# Study questions on a minibinder for an N-acetyltransferase

The target is [Ribosomal protein bS18]-alanine N-acetyltransferase from Saccharospirillaceae.

Target sequence: MNDHVELHFRAMTLVDVPACLALEAAVTSHPWTVESLQRAFKPYHWSCIAEREGRVVGFCVGLLVADEMSILNVAVAADQQRQGIGSQLLHRAFKACEEAGALEVFLEVRQSNESAQALYHKLDFHVVGIRENYYPRMPEGREHALIMARTI

Starting binder sequence: MSELERKYDRVLREIKRRLDEELDARIDEDLSDDEVKEIIRETVDEVVDENLPPELREEMFEEFFEIFHIFYIVRGGYSRRRSRFRRRR

Predicted complex (target, then binder):
């Protein structure tokens, strides 16, 4: 009902880490570790927080190397999904790419994750390849990743 | 951005340019992750040696090597470059 409360977007800081970890753990069976998320503060990384009423409701982390960005993670709180937050986080990544002179954005997505693939197609990502058995699958085995790319 | 940060950015971009050029030249060889890693090591070492004073080389080698290892190997930068190149043919 009150989902129209204004979203605020900003860079991630160290105080956001616990909230981002908790948010992601609630929406995936393969969450990042604290060590992986802290990598977002290393050089050439880009990050963005979506915040509503002081609560972290989404985040995005990218690695921007010269003319290309790789989206490393994007997550939206379960109770905030289907409100365009993921799209807005990705558009901010695209804006960061424009400002840096980057030409392309890439990501990997599980072959089984049809809803994420649909979002990425809507945002003009296209499948450009496959990484075989890239993702672990619980309780056992591995799953292919689709490689998707978007031109800036 | 500080003068040093701008210099590191130029070094990063030169490493990327040389890596893309080398990997494109060998795109049909179906390079393994270990082979790509060695190309990364050699290229980062060369560019760092050419552009940075000795006291910065070890630290910056480690940092750039990590970045490009993540970019090309962990996040599929080489695989996607190979896939796109073959589709254009």
């Amino acid at each position: 009902m009150n989902d129209h409360v204004e979203l605020h977007f900003r860079a991630m800081t160290l105080v956001d880490v616990p909230a981002c970890l908790a948010l992601e753990a609630a929406v995936t069976s393969h969450p990042w570790t604290v060590e992986s998320l802290q990598r977002a503060f290393k050089p050439y990384h880009w990050s963005c927080i979506a915040e509503r009423e002081g609560r972290v409701v989404g985040f995005c982390v990218g690695l921007l190397v010269a003319d290309e960005m790789s989206i490393l993670n994007v997550a939206v709180a379960a109770d905030q999904q289907r409100q365009g937050i993921g799209s807005q986080l990705l558009h901010r990544a695209f804006k960061a790419c424009e400002e840096a002179g980057a030409l392309e954005v890439f990501l990997e997505v599980r072959q089984s994750n049809e809803s994420a693939q649909a979002l990425y197609h809507k945002l003009d990502f296209h499948v450009v390849g496959i990484r075989e058995n890239y993702y672990p699958r619980m309780p056992e085995g591995r799953e292919h990743a689709l490689i998707m790319a978007r031109t800036i | 951005m500080s003068e040093l940060e701008r210099k590191y950015d130029r070094v990063l971009r030169e490493i990327k340019r040389r890596l893309d050029e080398e990997l494109d030249a060998r795109i049909d060889e179906d390079l393994s992750d270990d082979e790509v890693k060695e190309i990364i090591r050699e290229t980062v070492d060369e560019v760092v040696d050419e552009n940075l004073p000795p006291e910065l080389r070890e630290e910056m080698f480690e940092e750039f090597f990590e970045i490009f290892h993540i970019f090309y190997i962990v996040r599929g930068g080489y695989s996607r470059r190979r896939s796109r190149f073959r589709r254009r043919r």

Every structure here is a computer model, and every verdict on binding comes from a predicted score for the interface, not from a measurement.

## Helix 4

Helix 4 of the binder takes two changes at once: Gly76Asp near its start and Arg84Tyr further along. How does this mutant compare with the working design, which is still the starting one?

Result: The pair is computed to be neutral, so the working design stays as it is. Arg84 pairs its charge with the target's Glu104 and lies against Phe106 and Val128; Tyr84 has no steady contact. Asp76 only grazes the target's Arg131, much as Gly76 did, and the binder's Arg80 loses its salt bridge with Glu68. The contacts do not explain why these losses cost nothing.

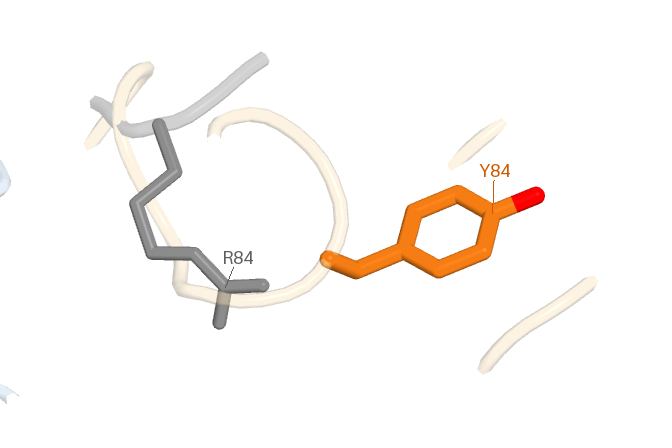
Arg84Tyr, with the old binder laid onto the new pose: old side chain gray, new one orange, and no target residue (blue in these close-ups) near enough to be drawn. Each close-up shows one of several predicted models, with close polar atoms joined by dashes; the text follows the consensus of the predictions, so the two can differ.

## The middle of helix 3

Now a single change in helix 3, Phe71Met. Does a flexible side chain do the work of an aromatic ring?

Result: About equally well; the change is computed to be neutral and is not carried forward. Phe71 rests against the target's Leu63, Val65 and Glu68. Met71 keeps the last two and gives up Leu63, while the binder's Lys16 loses its contact with Val65 and its salt bridge with Glu68. Methionine is also large and nonpolar, which may be why it substitutes acceptably.

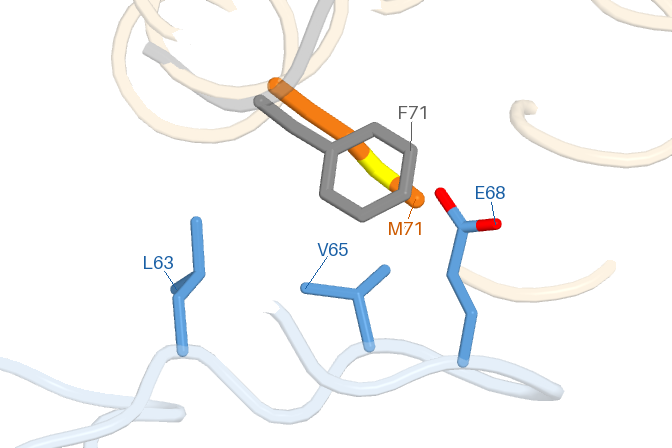
Phe71Met beside the target's Leu63, Val65 and Glu68.

The next mutant joins Arg13Lys in helix 1 to Phe71Ala in helix 3. What is the verdict?

Result: This pair is computed to be strongly unfavorable, and the working design is kept. Arg13 lies against the target's Ala66, and Phe71 covers Leu63, Val65 and Glu68. The mutant's modelled pose is too uncertain to show what replaces those contacts. Alanine is probably too small to cover the patch that phenylalanine covers, but the two changes were not tested apart.

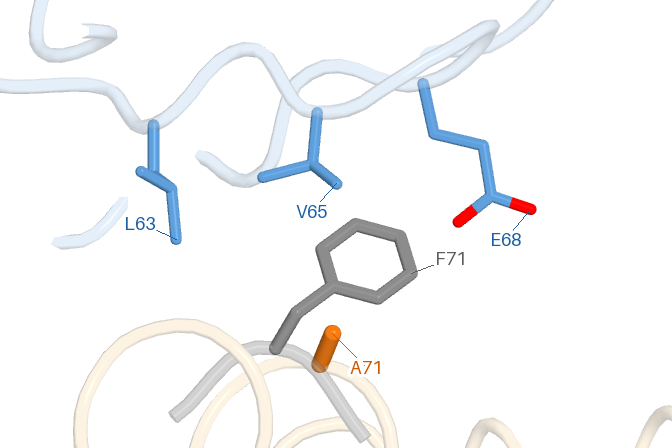
Phe71Ala beside the target's Leu63, Val65 and Glu68.

Suppose Phe64Leu and Phe71Tyr are made together, both in helix 3. Is the mutant expected to help or hurt?

Result: It is expected to hurt, by a plain margin, and is set aside. In the working design Phe64 sits against the target's Tyr44, and Phe71 against Leu63, Val65 and Glu68. No reliable pose shows the new contacts. One possible reason is that Tyr71 brings a polar hydroxyl to a partly nonpolar patch, though Leu64 may share the blame.

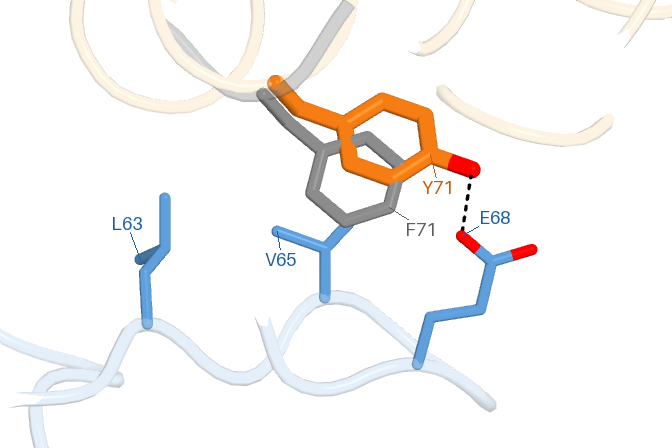
Phe71Tyr beside the target's Leu63, Val65 and Glu68.

## Helix 1 facing helix 3

Lys16Tyr in helix 1 is combined with Phe71Ile in helix 3. What happens to the prediction?

Result: It falls a long way; the pair is computed to be strongly unfavorable and is dropped. Lys16 forms salt bridges with the target's Asp67 and Glu68 and touches Val65 and Ala66 as well. Tyrosine carries no positive charge to answer those acids, a likely part of the loss. How Ile71 contributes is unclear, because the pose cannot be trusted.

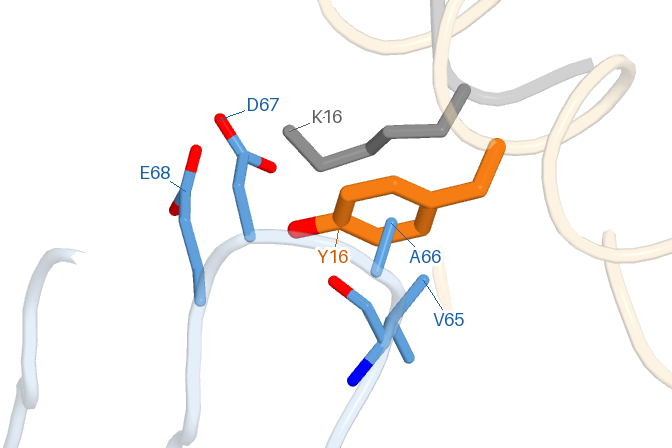
Lys16Tyr, laid onto the earlier design's pose, beside the target's Val65, Ala66, Asp67 and Glu68.

Two larger side chains come next: Leu12Phe in helix 1 and Val74Trp at the end of helix 3. Does the extra bulk pay?

Result: No, the mutant is expected to hurt badly, and the working design does not move. Leu12 lies against the target's Tyr44 and Val65. Val74 works through its backbone, which hydrogen-bonds to Arg131 and Tyr134. The new pose is again unreliable. Tryptophan is far larger than valine and may not fit where the backbone comes so close, but Phe12 cannot be ruled out as the cause.

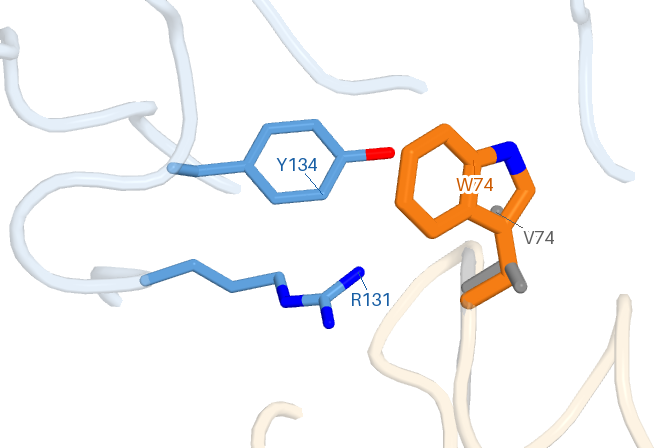
Val74Trp, laid onto the earlier design's pose, beside the target's Arg131 and Tyr134.

## The loop between helices 3 and 4

Arg75Pro is made alone, in the short loop. Does a rigid, uncharged residue serve here?

Result: The change is computed to be neutral, so arginine stays. Arg75 lies against the target's Leu72, whereas Pro75 meets Tyr134 in a shifted pose. The binder's Arg80 loses its salt bridge with Glu68 and its contacts with Phe106 and Ile147. Why such a rearrangement leaves the prediction level is not evident from the contacts.

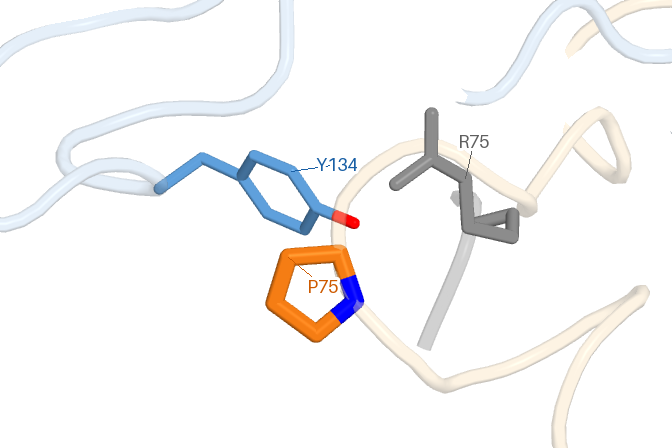
Arg75Pro, with the old binder laid onto the new pose, beside the target's Tyr134.

## The first half of helix 3

Glu66Ser and Phe68Met are made together in helix 3. Which way does the prediction go?

Result: Neither way; the pair is computed to be neutral and is not adopted. Glu66 only brushes the target's Lys42, and Ser66 has no steady contact. Phe68 and Met68 both rest against Val65, probably because either offers a sizeable nonpolar surface.

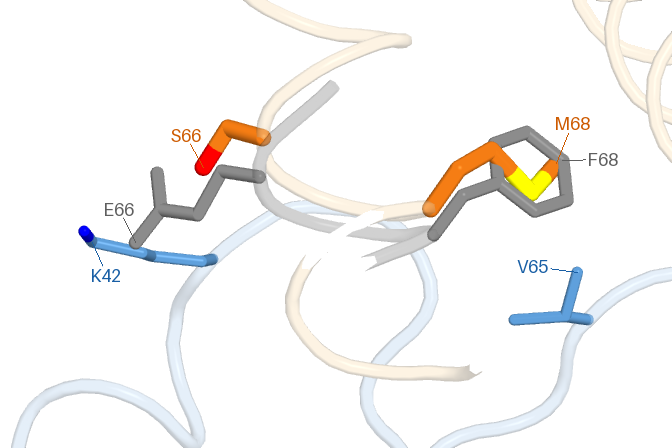
Phe68Met and Glu66Ser beside the target's Lys42 and Val65.

Ile67Ala trims one side chain in helix 3. Is losing that bulk expected to help or hurt?

Result: It is expected to help, plainly, and Ala67 becomes part of the working design. Ile67 rests against the target's Tyr44, and so does Ala67. The binder's Glu63 also gains a hydrogen bond to Tyr44, perhaps because the smaller side chain leaves more room.

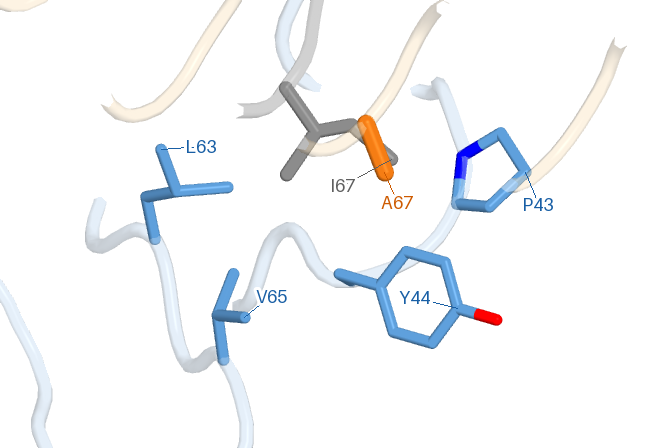
Ile67Ala beside the target's Pro43, Tyr44, Leu63 and Val65.

With Ala67 in place, Phe64Met and Phe71Leu are made together. What do two aliphatic side chains do in place of two rings?

Result: The pair is computed to be favorable, again plainly, and both changes are carried forward. Phe64 only grazed the target's Tyr44; Met64 lies firmly against it. Leu71 keeps Glu68 but gives up Leu63 and Val65. The backbones of Ile73 and Val74 gain hydrogen bonds to the target's Arg131, and Lys16 gains contact with Asp67. Against that, Glu63 loses its bond to Tyr44, and Arg80 loses its links to Ser70 and Glu108. The backbone bonds may outweigh these losses, but credit cannot be split between the two changes.

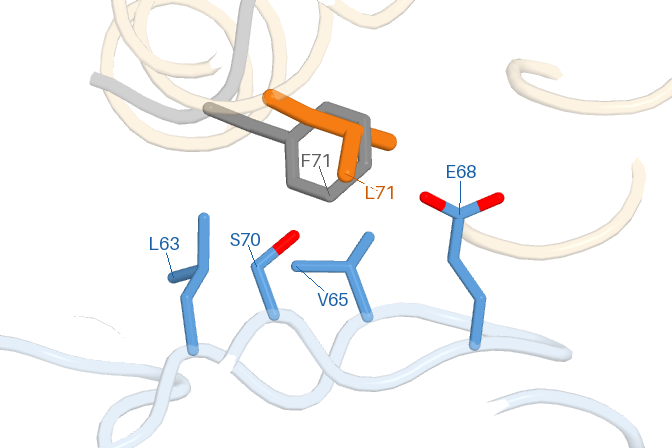
Phe71Leu beside the target's Leu63, Val65, Glu68 and Ser70.

Leu12Val in helix 1 is paired with Glu63Arg in helix 3. Can the working design absorb both?

Result: Not according to the prediction, which is strongly unfavorable; neither change is kept. Val12 still meets the target's Tyr44, and Arg63 still meets Pro43, as their predecessors did. Elsewhere, the backbone bonds from Ile73 to Arg131 and from Val74 to Tyr134 disappear, while Arg75 gains one to Arg131. That disturbance may contribute, but the contacts do not fully account for so large a drop.

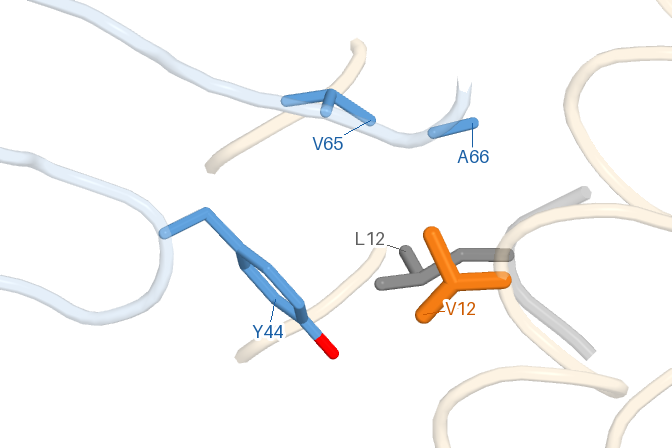
Leu12Val beside the target's Tyr44, Val65 and Ala66.

## From helix 3 into helix 4

Arg75Pro returns, now in a working design that carries Met64, Ala67 and Leu71. Is the verdict the same as before?

Result: No, this time the change is computed to be unfavorable, and Arg75 remains. Its side chain now hydrogen-bonds to the backbone of the target's Ile71, touches Leu72 and forms a salt bridge with Glu108. Pro75 offers one backbone hydrogen bond to Tyr134, and the pose shifts. Leu71 gains Leu63, but Ile73 and Val74 lose their backbone bonds to Arg131 and Tyr134, a likely reason for the fall.

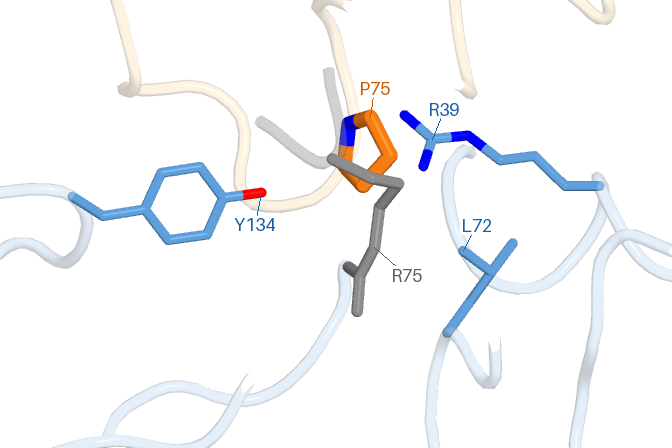
Arg75Pro, with the old binder laid onto the new pose, beside the target's Arg39, Leu72 and Tyr134.

Leu71Tyr in helix 3 is joined by Arg87Ile near the end of helix 4. What does the model predict?

Result: A large loss; the pair is expected to hurt and is rejected. Leu71 rests against the target's Glu68, and Tyr71 does too, adding a hydrogen bond. Arg87 had only grazed Val128, and Ile87 has no steady contact. Leu12 even gains Val65. These contacts do not explain the result.

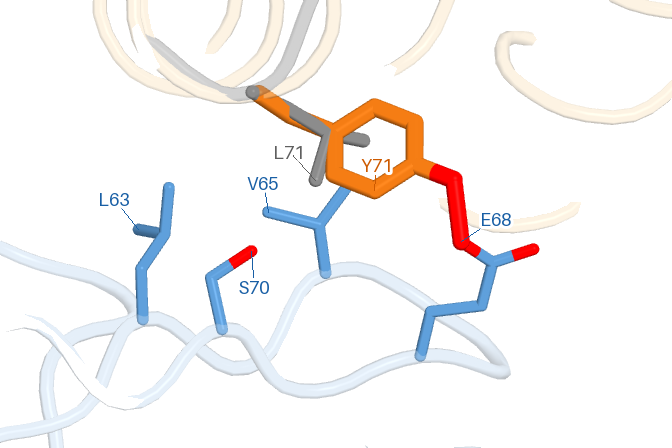
Leu71Tyr beside the target's Leu63, Val65, Glu68 and Ser70.

Arg75Val in the loop and Ser79Ala in helix 4 replace two polar side chains with small nonpolar ones. Does the mutant gain or lose?

Result: It gains a great deal; the pair is computed to be strongly favorable, and both changes join the working design. Val75 gives up Arg75's bonds to Ile71 and Glu108 and only skims the target's Ser70, Leu72, Glu108 and Arg131. Ala79 now lies against Arg131, where Ser79 had no steady contact. Gly76 gains a backbone hydrogen bond to Glu108, and Arg87's side chain bonds to the backbone of Val128. These new bonds may offset the lost charge pairing, but neither change can be credited alone.

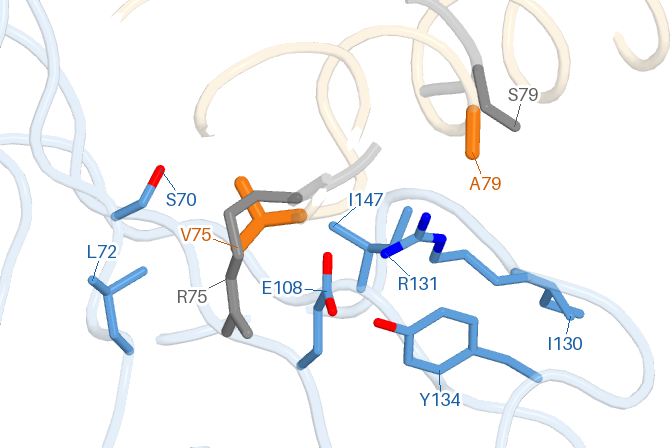
Arg75Val and Ser79Ala beside the target's Ser70, Leu72, Glu108, Ile130, Arg131, Tyr134 and Ile147.

Ala79Val and Arg80Lys are neighbors in helix 4. One adds a little bulk, and the other keeps the positive charge. Is that harmless?

Result: The mutant is computed to be unfavorable, by a plain margin, so Ala79 and Arg80 stay. Val79 still meets the target's Arg131. Lys80 keeps the salt bridge with Glu68 and the contacts with Phe106 and Ile147 but loses Val128. Leu71 gains Leu63, while Gly76 loses its backbone bond to Glu108. Keeping the charge evidently does not preserve everything, though the pair leaves the cause open.

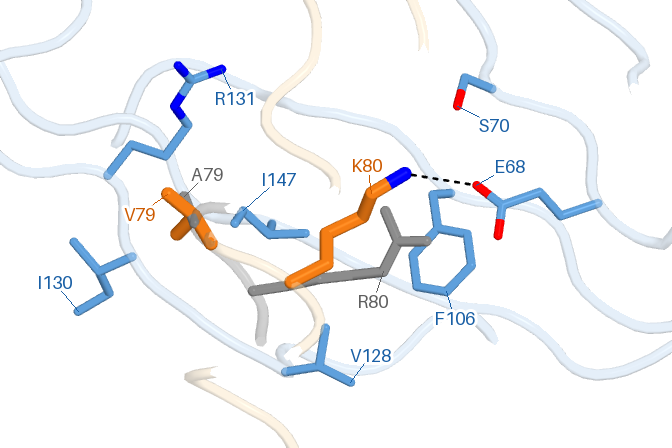
Arg80Lys and Ala79Val beside the target's Glu68, Ser70, Phe106, Val128, Ile130, Arg131 and Ile147.

## The finished design

The best design overall carries Phe64Met, Ile67Ala, Phe71Leu, Arg75Val and Ser79Ala. It is predicted to bind far better than the starting design, with a confidently modelled interface.

Final binder sequence: MSELERKYDRVLREIKRRLDEELDARIDEDLSDDEVKEIIRETVDEVVDENLPPELREEMFEEMFEAFHILYIVVGGYARRRSRFRRRR

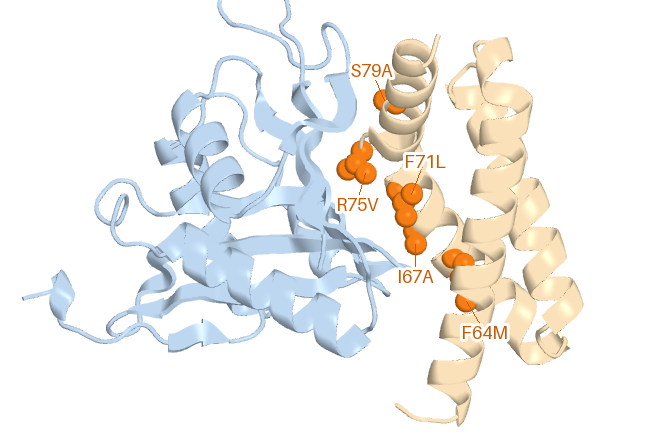
The whole final complex, target pale blue and binder pale orange, with the side chains that differ from the start as orange spheres.

## What this target wants from a binder

The predictions favor nonpolar side chains along helix 3, facing the target's Tyr44, Leu63 and Val65. Position 67 gives the clearest lesson, since alanine alone improves on isoleucine. Position 64 takes methionine, and position 71 accepts phenylalanine, methionine or leucine. Alanine, isoleucine and tyrosine at 71 all appear in losing pairs, so they are best avoided, with some doubt. At position 68, phenylalanine or methionine serves. In helix 1, Leu12 is worth keeping: both replacements came in pairs that fared far worse.

The target's Asp67 and Glu68 call for positive charge, supplied by Lys16 and Arg80. Lysine at 80 is a doubtful substitute, having been tested only alongside Val79.

Where helix 3 ends, the backbones of Ile73 and Val74 hold the target's Arg131 and Tyr134. Bulky tryptophan at 74 looks risky, and proline at 75 is neutral in one setting and harmful in another. Small nonpolar residues at 75 and 79 are favored as a pair, beside a backbone bond from Gly76 to Glu108. Near the end of helix 4, Arg87 is worth keeping for its bond to the backbone of Val128, though its replacement was never tested alone.